The target was the N-terminal domain of Lon protease from Trichlorobacter lovleyi.

Target sequence: LPLLPIRDVVVYPFMIIPLFVGREMSIKAVDQALAGDRMIMLATQHDIGDEDPTPDKIYNVGTVAMIMRMLKLPDGRVKILVQGLVKARIAEFVEFKPFHTVRIERLVEPVAVDNLETEALMRTVREQLAKIAELGKQISPEVMVILENITDPGSMADLIASNLGLKLSEAQMLLEIEDPVRRLTKVNDLLAREH

Starting nanobody, numbered sequentially along the chain: EVQVVESGGGLVQPGGSLRLSCAASGFTLNPDIYSLGWYRQAPGNQHERVAIIELMDETEYPDSVKGRFTISRDNAKNTGYLQMNSLKSEDTAVYYCATTPGIYAPYKLTYWGQGTQVTVSS

The predicted pose of the binder on its target:
Amino acid sequence: LPLLPIRDVVVYPFMIIPLFVGREMSIKAVDQALAGDRMIMLATQHDIGDEDPTPDKIYNVGTVAMIMRMLKLPDGRVKILVQGLVKARIAEFVEFKPFHTVRIERLVEPVAVDNLETEALMRTVREQLAKIAELGKQISPEVMVILENITDPGSMADLIASNLGLKLSEAQMLLEIEDPVRRLTKVNDLLAREH
Amino acid sequence: EVQVVESGGGLVQPGGSLRLSCAASGFTLNPDIYSLGWYRQAPGNQHERVAIIELMDETEYPDSVKGRFTISRDNAKNTGYLQMNSLKSEDTAVYYCATTPGIYAPYKLTYWGQGTQVTVSS
């Protein structure tokens, strides 16, 4: 897959988000994906300011995404709309020019344990979010409505994480937690800090 | 709290024009987040989509209205529009706007307006 190193956000499965792409190598990777099956590997880089990150400066766990739309901007950047599909680990860097090409391994999420403890955690998380919204934090009403309708703790964790404005390292750490209940537990801890 | 409200419907002669408005409240109608569509339903018919702005502003129209209807939005006014020109009697229907945030692929949350009547008659 073509690799798109991301500077300032971690992309989770099922999220639909816009990305701005300005680096020439990254634009070529997008063009290659669009010429094929529209699939691209998204992986966050360690340092936002790194213009040409080497493989060791890119997090090894990312998200395979589909490019839904692409728009060329007047300033020469490209804006893409992506949908996250599945977590993956970079197994190998295959090529480096004209852009990075990687082989990936899918990361299968374990089935969440369906018990009273998990349900209580989900209720606690929703209560914490409601308090944060009352305190003037910028969580959009549509996100809150969607969260009320999510029954999967992993998806709940991911949607919250994508809307909390986390530090890049914290958002990446969450992406790397495979167990959905453990991931939601960590999100709950981070929400308590925002209180 | 979160809602869309249509306005601008009414009675118009064949060949005339109307501009419908879709005012959003309780959220910002951001083109990077929301698609916006116009639908119509005449008595006894199913809903028909007559225009859509997809995320990142790509528009589509069915052949029945292409060239006559134009969908747009004004982000500063938090409002979408449907310009309807060269109206025909078969355009008579209740017109609805609907908007859907593209945030989380598995869950589609569509906000529908209450509708506005458009009647094209001599």
């Amino acid at each position: 897959l073509p690799l798109l190193p991301i500077r300032d956000v971690v992309v989770y499965p099922f999220m639909i988000i816009p990305l701005f792409v300005g680096r020439e190598m990254s634009i070529k990777a997008v063009d290659q994906a669009l010429a094929g099956d529209r699939m691209i590997m998204l992986a966050t880089q360690h340092d936002i300011g790194d213009e040409d990150p080497t493989p060791d400066k890119i997090y090894n766990v990312g998200t395979v995404a589909m490019i839904m739309r692409m728009l060329k901007l007047p300033d020469g950047r490209v804006k893409i709309l992506v949908q996250g599909l599945v977590k993956a680990r970079i197994a190998e860097f295959v090529e480096f020019k004209p852009f990075h090409t990687v082989r990936i391994e899918r990361l299968v999420e374990p089935v969440a344990v369906d018990n009273l403890e998990t349900e209580a955690l989900m209720r606690t998380v929703r209560e914490q979010l409601a308090k944060i919204a009352e305190l003037g934090k910028q969580i959009s009403p549509e996100v809150m409505v969607i969260l009320e309708n999510i029954t999967d703790p992993g998806s709940m964790a991911d949607l919250i994480a994508s809307n909390l404005g986390l530090k890049l390292s914290e958002a990446q750490m969450l992406l790397e937690i495979e167990d959905p209940v453990r991931r939601l537990t960590k999100v709950n801890d981070l929400l308590a800090r925002e209180h | 709290e979160v809602q869309v409200v249509e306005s601008g419907g009414g009675l118009v002669q064949p060949g005339g024009s109307l501009r419908l408005s879709c005012a959003a409240s309780g959220f910002t109608l951001n083109p990077d987040i929301y698609s916006l569509g116009w639908y119509r339903q005449a008595p006894g018919n199913q809903h028909e989509r007559v225009a859509i702005i997809e995320l990142m502003d790509e528009t589509e129209y069915p052949d029945s209205v292409k060239g006559r209807f134009t969908i747009s939005r004004d982000n500063a006014k938090n409002t979408g529009y449907l310009q309807m020109n060269s109206l025909k009697s078969e355009d008579t229907a209740v017109y609805y706007c609907a908007t859907t945030p593209g945030i989380y692929a598995p869950y589609k949350l569509t906000y529908w307006g209450q509708g506005t009547q458009v009647t094209v008659s001599s």

Nothing here was measured experimentally; all structures and binding effects were computational predictions.

Round 1 tested E58F/A105S, and predicted recognition of the target was about the same. In CDR2, F58 still lay against target R69 but gave up the glutamate's salt bridge. In CDR3, S105 kept the backbone hydrogen bond to target F14 and added side-chain bonds to that residue's backbone and to target Q83. Gain and loss may have cancelled, or neither mattered much. The starting design remained the parent.

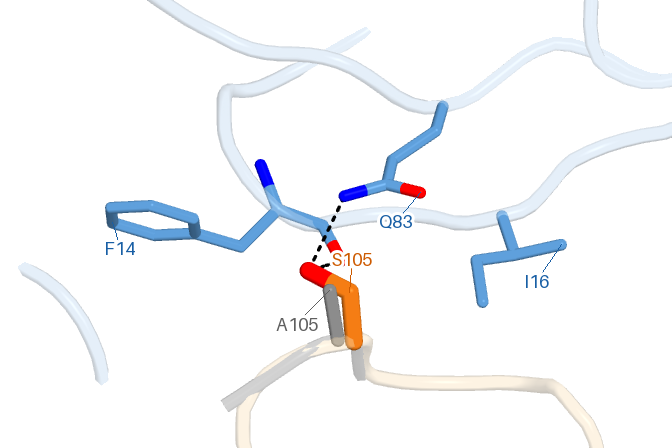
A105S beside target F14, I16 and Q83, with the old side chain gray, the new one orange and target residues blue. Here and below, any dashes link polar atoms that lie close in one sampled model; the description keeps to bonds found in a majority of the models.

Round 2 tested I103L, and the computed verdict was a probably impaired binder. This CDR3 residue kept its backbone hydrogen bond to target I16 and its contact with E142, but touched I146 instead of V143 on the target helix. Binder P101 also lost contact with target E142. Leucine is about as hydrophobic as isoleucine, so any cost presumably came from shape. The parent was kept.

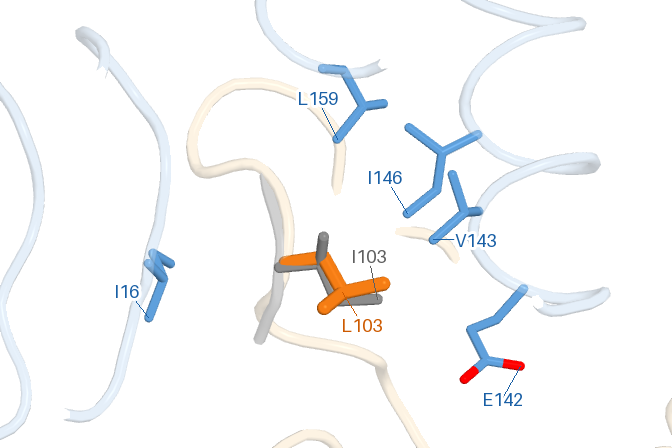
I103L among target I16, E142, V143, I146 and L159.

Round 3 introduced M56I/P101L, which, per the model, slightly enhanced recognition. In CDR2, I56 retained methionine's contacts with target strand residues R69, K79, I80 and L81 and added P18 and M70. In CDR3, L101 reached target I146 as well as E142. Fuller hydrophobic contact at either site could explain the gain. This variant became the parent.

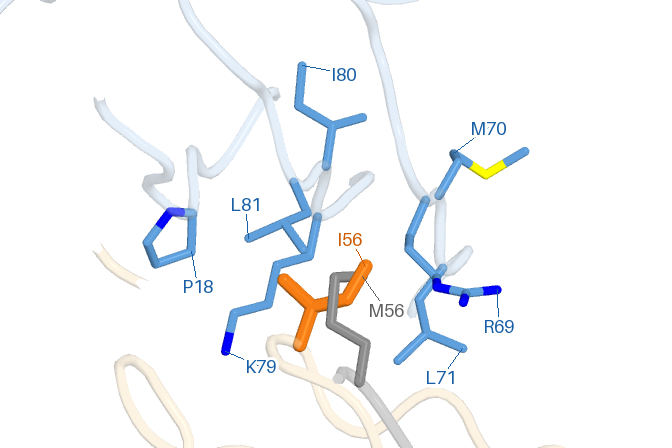
M56I against target P18, R69, M70, K79, I80 and L81.

With I56V/G102W, in round 4, the binder was expected to bind much as before. The smaller V56 lost target P18, M70, I80 and L81 while picking up L71. In CDR3, where glycine had only grazed target I16, tryptophan rested against I16 and M68, perhaps making up for that loss. Neither mutation was carried forward.

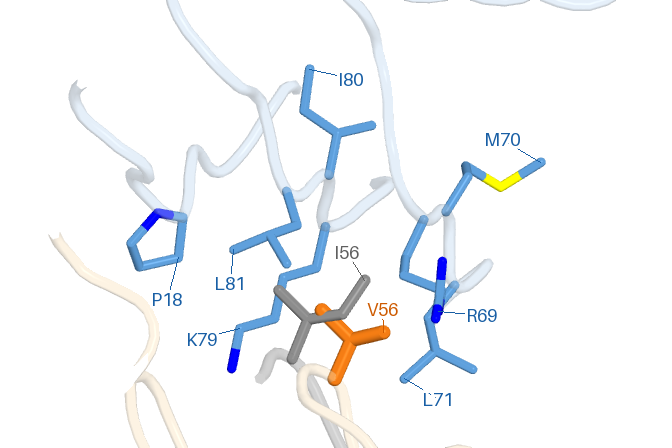
I56V with target P18, R69, M70, L71, K79, I80 and L81.

Predicted binding after G102V/Y104F, in round 5, was weaker. V102 made scarcely any contact with target I16, like the glycine before it. Lacking a hydroxyl, F104 lost the hydrogen bond to target S155, and its ring exchanged target M15, I146 and I150 for D158 and L159. Salt bridges from binder D32 to target K79 and binder E54 to target R69 also disappeared. Either the missing hydroxyl or a branched residue constraining CDR3 could have been responsible. The parent stood.

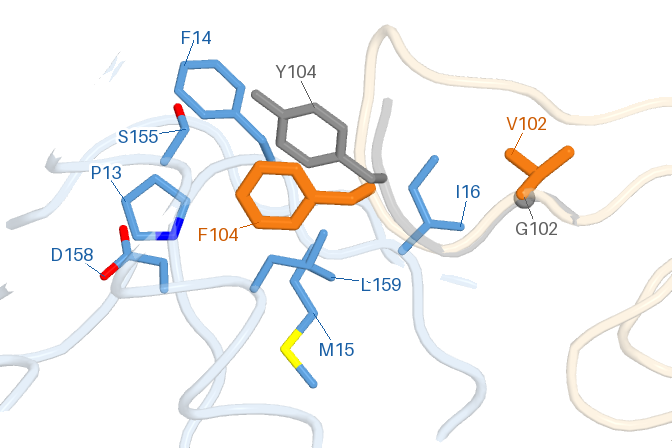
G102V/Y104F near target F14, M15, I16, S155, D158 and L159.

In the E54D/E58I variant of round 6, predicted recognition was slightly better. The shorter D54 kept its salt bridge to target R69, though it no longer nestled against that side chain. I58 gave up its own salt bridge but stayed against R69 and reached target L71. With binder D54 and E60 available to pair with the arginine, position 58 may have been more useful as a hydrophobic contact. Both mutations passed into the new parent.

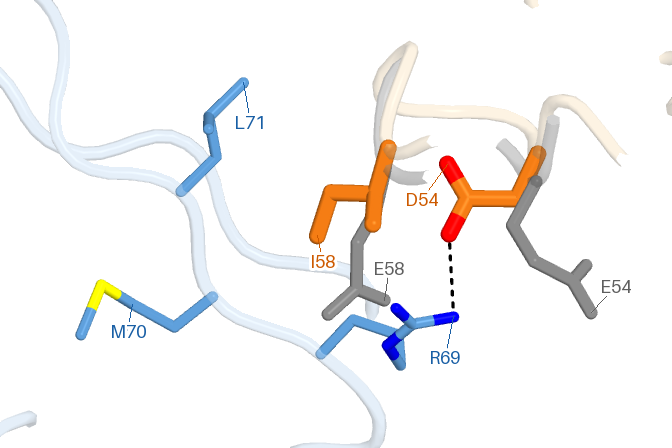
E54D/E58I beside target R69, M70 and L71.

Round 7 tested Y107M/L109F, and the computed verdict was an equivalent binder. In CDR3, M107 still touched target I146 and N149 but lost tyrosine's hydrogen bond to N149. F109 met target E142 where leucine had met V145. This stretch of target helix seemed to accept other large, nonpolar side chains without rewarding them. The parent was unchanged.

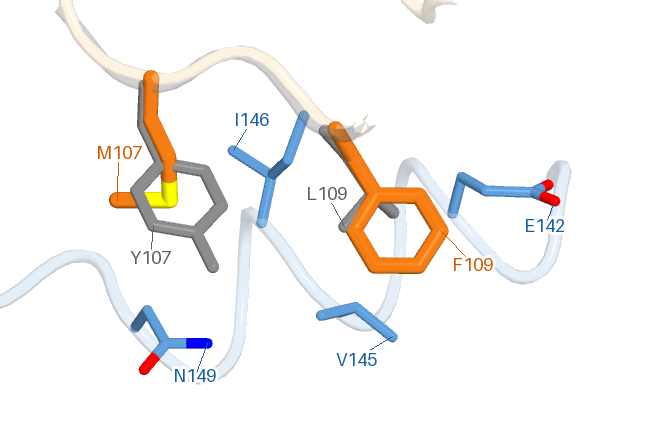
Y107M/L109F along target E142, V145, I146 and N149.

Round 8 introduced I33R, which, per the model, greatly enhanced recognition. The CDR1 isoleucine had made no lasting contact with the target, whereas arginine hydrogen-bonded to N163 on a target helix. Binder D32 also regained its salt bridge to target K79, and binder L101 reached target V143, although binder Y104 lost its bond to target S155. The gain belonged to this mutation alone, plausibly because a long side chain with a polar tip could reach a partner unavailable to isoleucine. The variant became the parent.

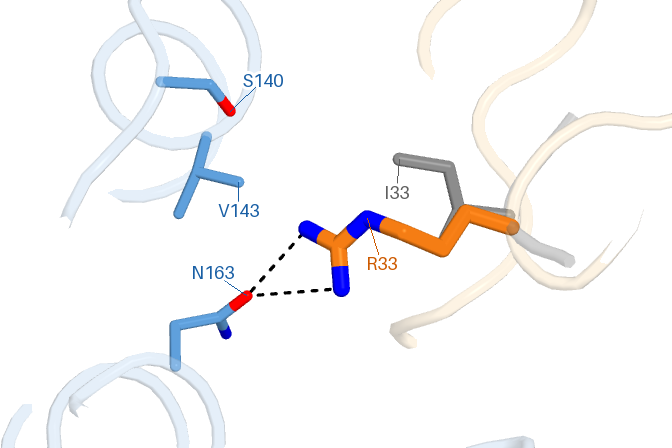
I33R with target S140, V143 and N163.

With I103W/Y104V, in round 9, the binder was expected to bind far less avidly. W103 kept the backbone bond to target I16, hydrogen-bonded to E142 and touched L159 and N163. However, where Y104 had sat against target F14, M15, I146 and I150, valine only brushed F14, I16 and L159. Removing the ring that spanned target strand and helix was the likelier cause. The pair was dropped.

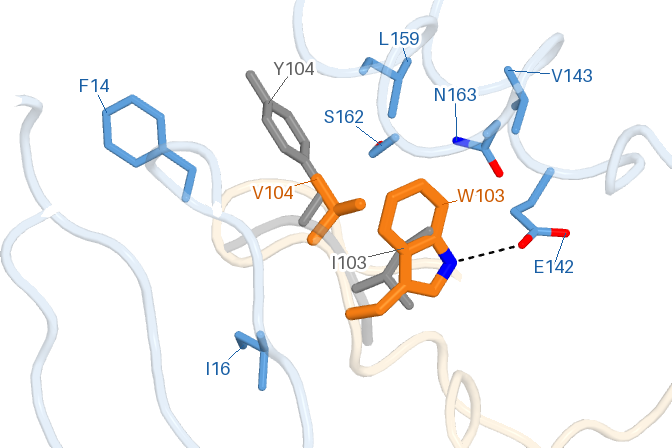
I103W/Y104V among target F14, I16, E142, L159 and N163.

Predicted binding after P106V/L109H, in round 10, was weaker. V106 touched target F14 just as proline had, while H109 kept target V145 but lost E142. Binder Y107 also lost its hydrogen bond to target N149. Proline may have held CDR3 in shape, or the more polar histidine may have suited the helix less well; the pair did not separate these possibilities. The parent was retained.

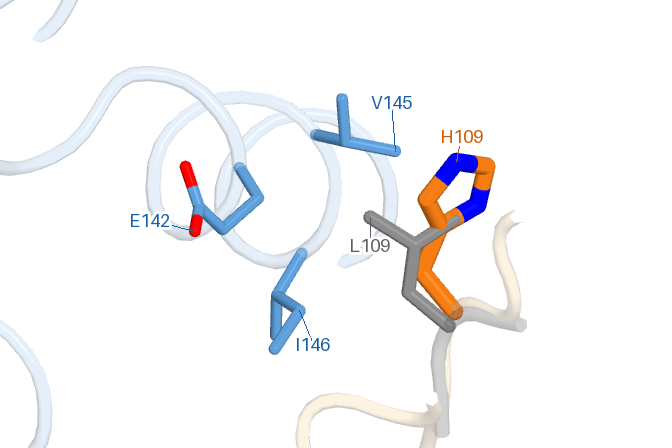
L109H beside target E142, V145 and I146.

In the L101F/G102N variant of round 11, predicted recognition was far poorer. F101 kept target E142 but lost V143 and I146, while N102 touched I146 and formed a backbone hydrogen bond with E142. The whole binder shifted on the target, breaking the links from binder R33 to target N163 and binder D32 to target K79. Added bulk at adjacent CDR3 positions may have forced a pose that cost CDR1 its hold. Neither mutation was kept.

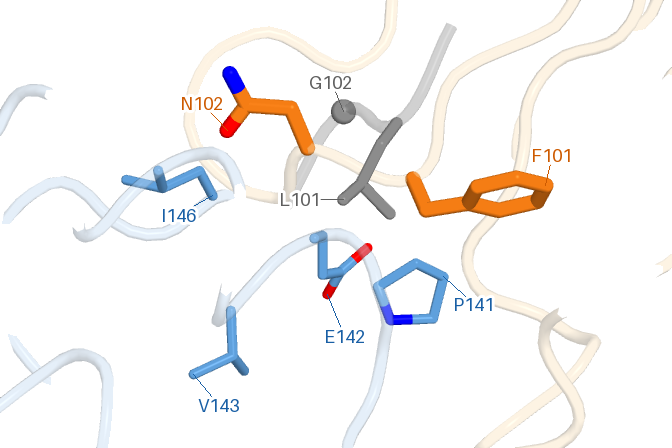
L101F/G102N against target P141, E142, V143 and I146.

Round 12 tested Y34H/Y104F, and the computed verdict was an equivalent binder. In CDR1, histidine reproduced tyrosine's contact and hydrogen bond with target E142. F104 stayed on target F14 and again traded M15, I146 and I150 for the region of S155, D158 and L159. The hydroxyl at 104 appeared dispensable in this parent, which already lacked the bond to target S155. The parent stayed.

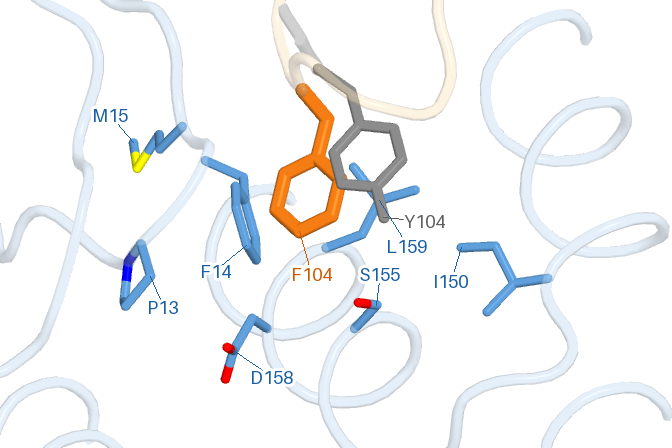
Y104F among target F14, M15, I150, S155, D158 and L159.

Round 13 introduced R33M/I56V, which, per the model, impaired recognition. M33 only skimmed target V143 and N163, without arginine's hydrogen bond, and V56 lost target M70. Because I56V had been tolerated in round 4, albeit in different company, the loss of arginine's polar tip was the more likely cause. The variant was set aside.

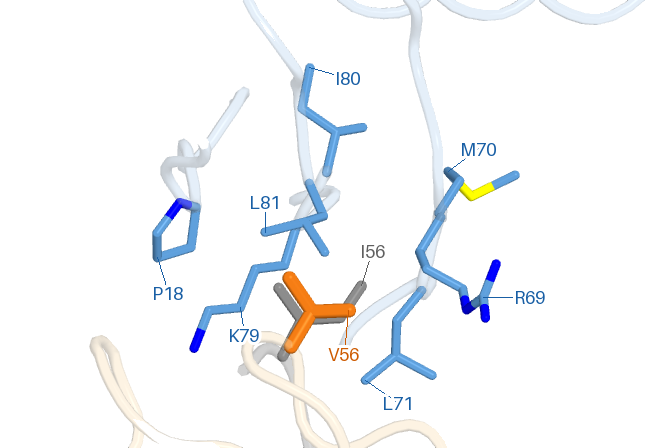
I56V beside target P18, R69, M70, K79, I80 and L81.

With I56M/L101F, in round 14, the binder was expected to bind less avidly. M56 lost target P18, binder I58 lost target L71, and the salt bridge from binder D32 to target K79 broke. F101 touched the same target residues as leucine, E142, V143 and I146. The contacts suggested a poorer fit on the target strands, though a cost from phenylalanine could not be excluded. The parent was kept.

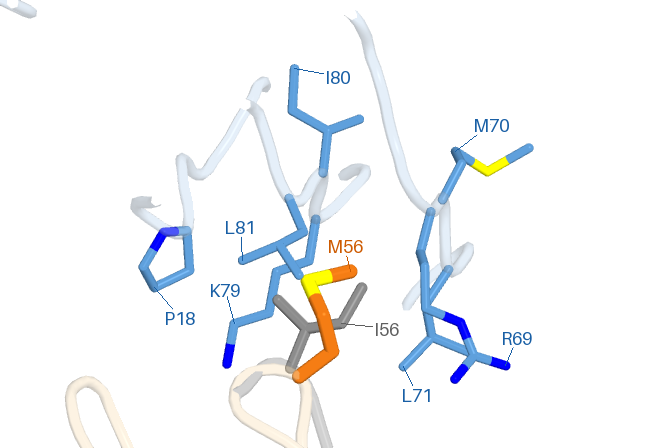
I56M against target P18, R69, M70, L71, K79, I80 and L81.

Predicted binding after I103W/Y107Q, in round 15, was about the same. W103 preserved the backbone bond to target I16 and spread across M15, E142, V143, I146, L159 and N163. Q107, like tyrosine, touched target I146 and hydrogen-bonded to N149, and it added a bond to the I146 backbone. The contacts did not clearly explain the lack of a gain, though binder Y104 did lose target F14. Neither mutation was adopted, but the tolerance of W103 pointed to Y104V as the main liability in round 9.

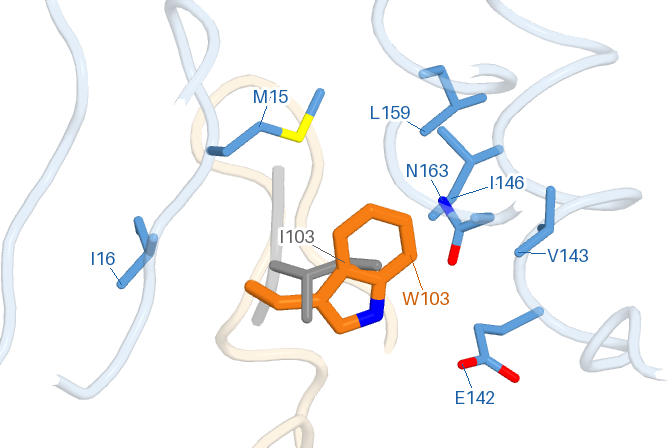
I103W among target M15, I16, E142, V143, I146, L159 and N163.

In the L55V variant of round 16, predicted recognition was slightly poorer. Both side chains touched target L81 from CDR2. Farther away, binder L101 lost target V143 and I146, and binder Y34 no longer rested against target E142, while binder D57 gained a salt bridge to target K79. The shorter side chain may have subtly changed how the binder sat. Leucine was retained.

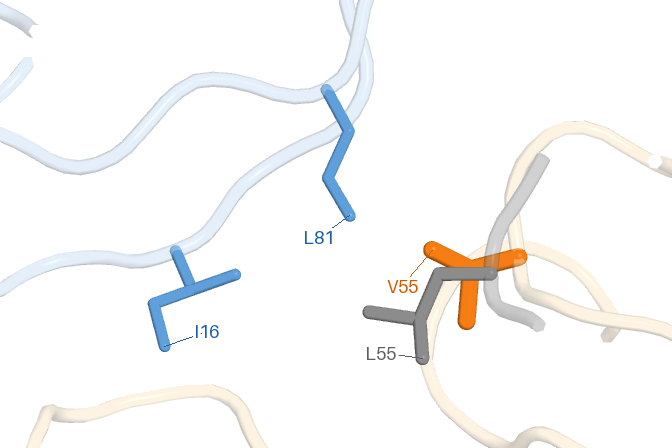
L55V beside target I16 and L81.

Round 17 tested G102K/Y104F, and the computed verdict was an equivalent binder. K102 lay against target I16, which glycine had hardly reached. F104 kept target F14, M15 and I150, lost I146 and added S155, D158 and L159. Binder A105 and P106 lost contact with target I16 and F14 respectively, perhaps offsetting those gains. The parent was unchanged.

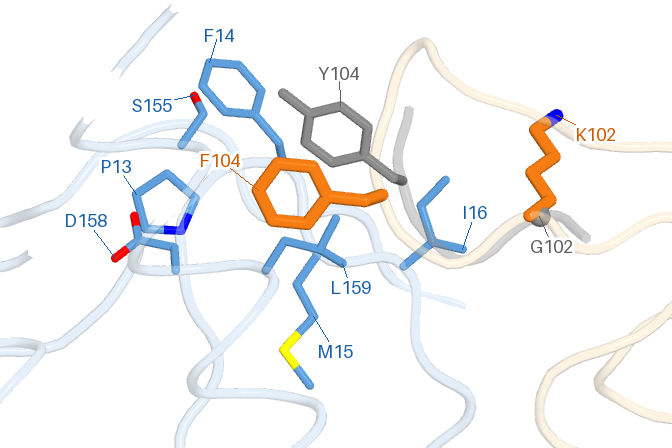
G102K/Y104F near target F14, M15, I16, S155, D158 and L159.

The best design was the parent established in round 8, carrying I33R/E54D/M56I/E58I/P101L. It was predicted to bind far better than the starting nanobody, with a confidently modelled interface.

Final sequence: EVQVVESGGGLVQPGGSLRLSCAASGFTLNPDRYSLGWYRQAPGNQHERVAIIDLIDITEYPDSVKGRFTISRDNAKNTGYLQMNSLKSEDTAVYYCATTLGIYAPYKLTYWGQGTQVTVSS

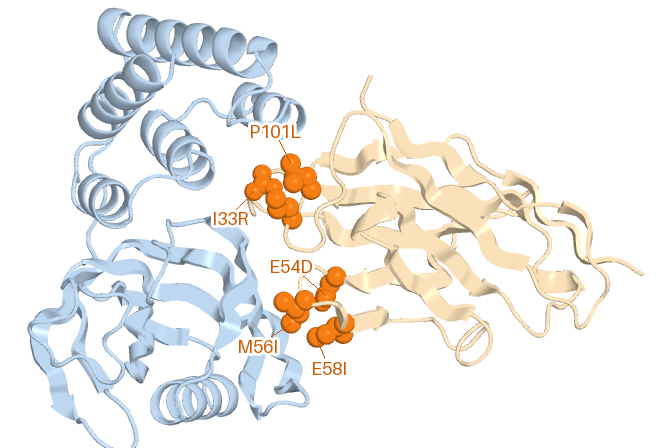
The final complex, with the target pale blue, the binder pale orange and side chains that differ from the start as orange spheres.

The predictions favored a binder that engaged both the target's strands and its helices. The clearest preference was for arginine at binder position 33, long and polar enough to hydrogen-bond to target N163. Beside it, binder D32 paired with target K79, and either tyrosine or histidine at 34 could bond to target E142. On the strands, the favored CDR2 combined aliphatic L55, I56 and I58, covering target P18, M70, L71 and L81, with acidic D54 and E60 facing target R69.

In CDR3, the predictions favored leucine at 101 against target E142, V143 and I146, backbone hydrogen bonds from 103 and 105 to target I16 and F14, and an aromatic ring at 104, whose hydroxyl appeared optional. Binder positions 107 and 109 covered the helix around target V145 to N149 and accepted some alternatives without benefit.

The predictions argued mildly against L55V and, with less certainty, I103L. They also disfavored variants with valine at binder position 102, 104 or 106, phenylalanine at 101, asparagine at 102, methionine at 33 or 56, or histidine at 109, although each of these was judged only alongside another mutation. Extra bulk and extra contacts alone did not reliably improve predicted binding.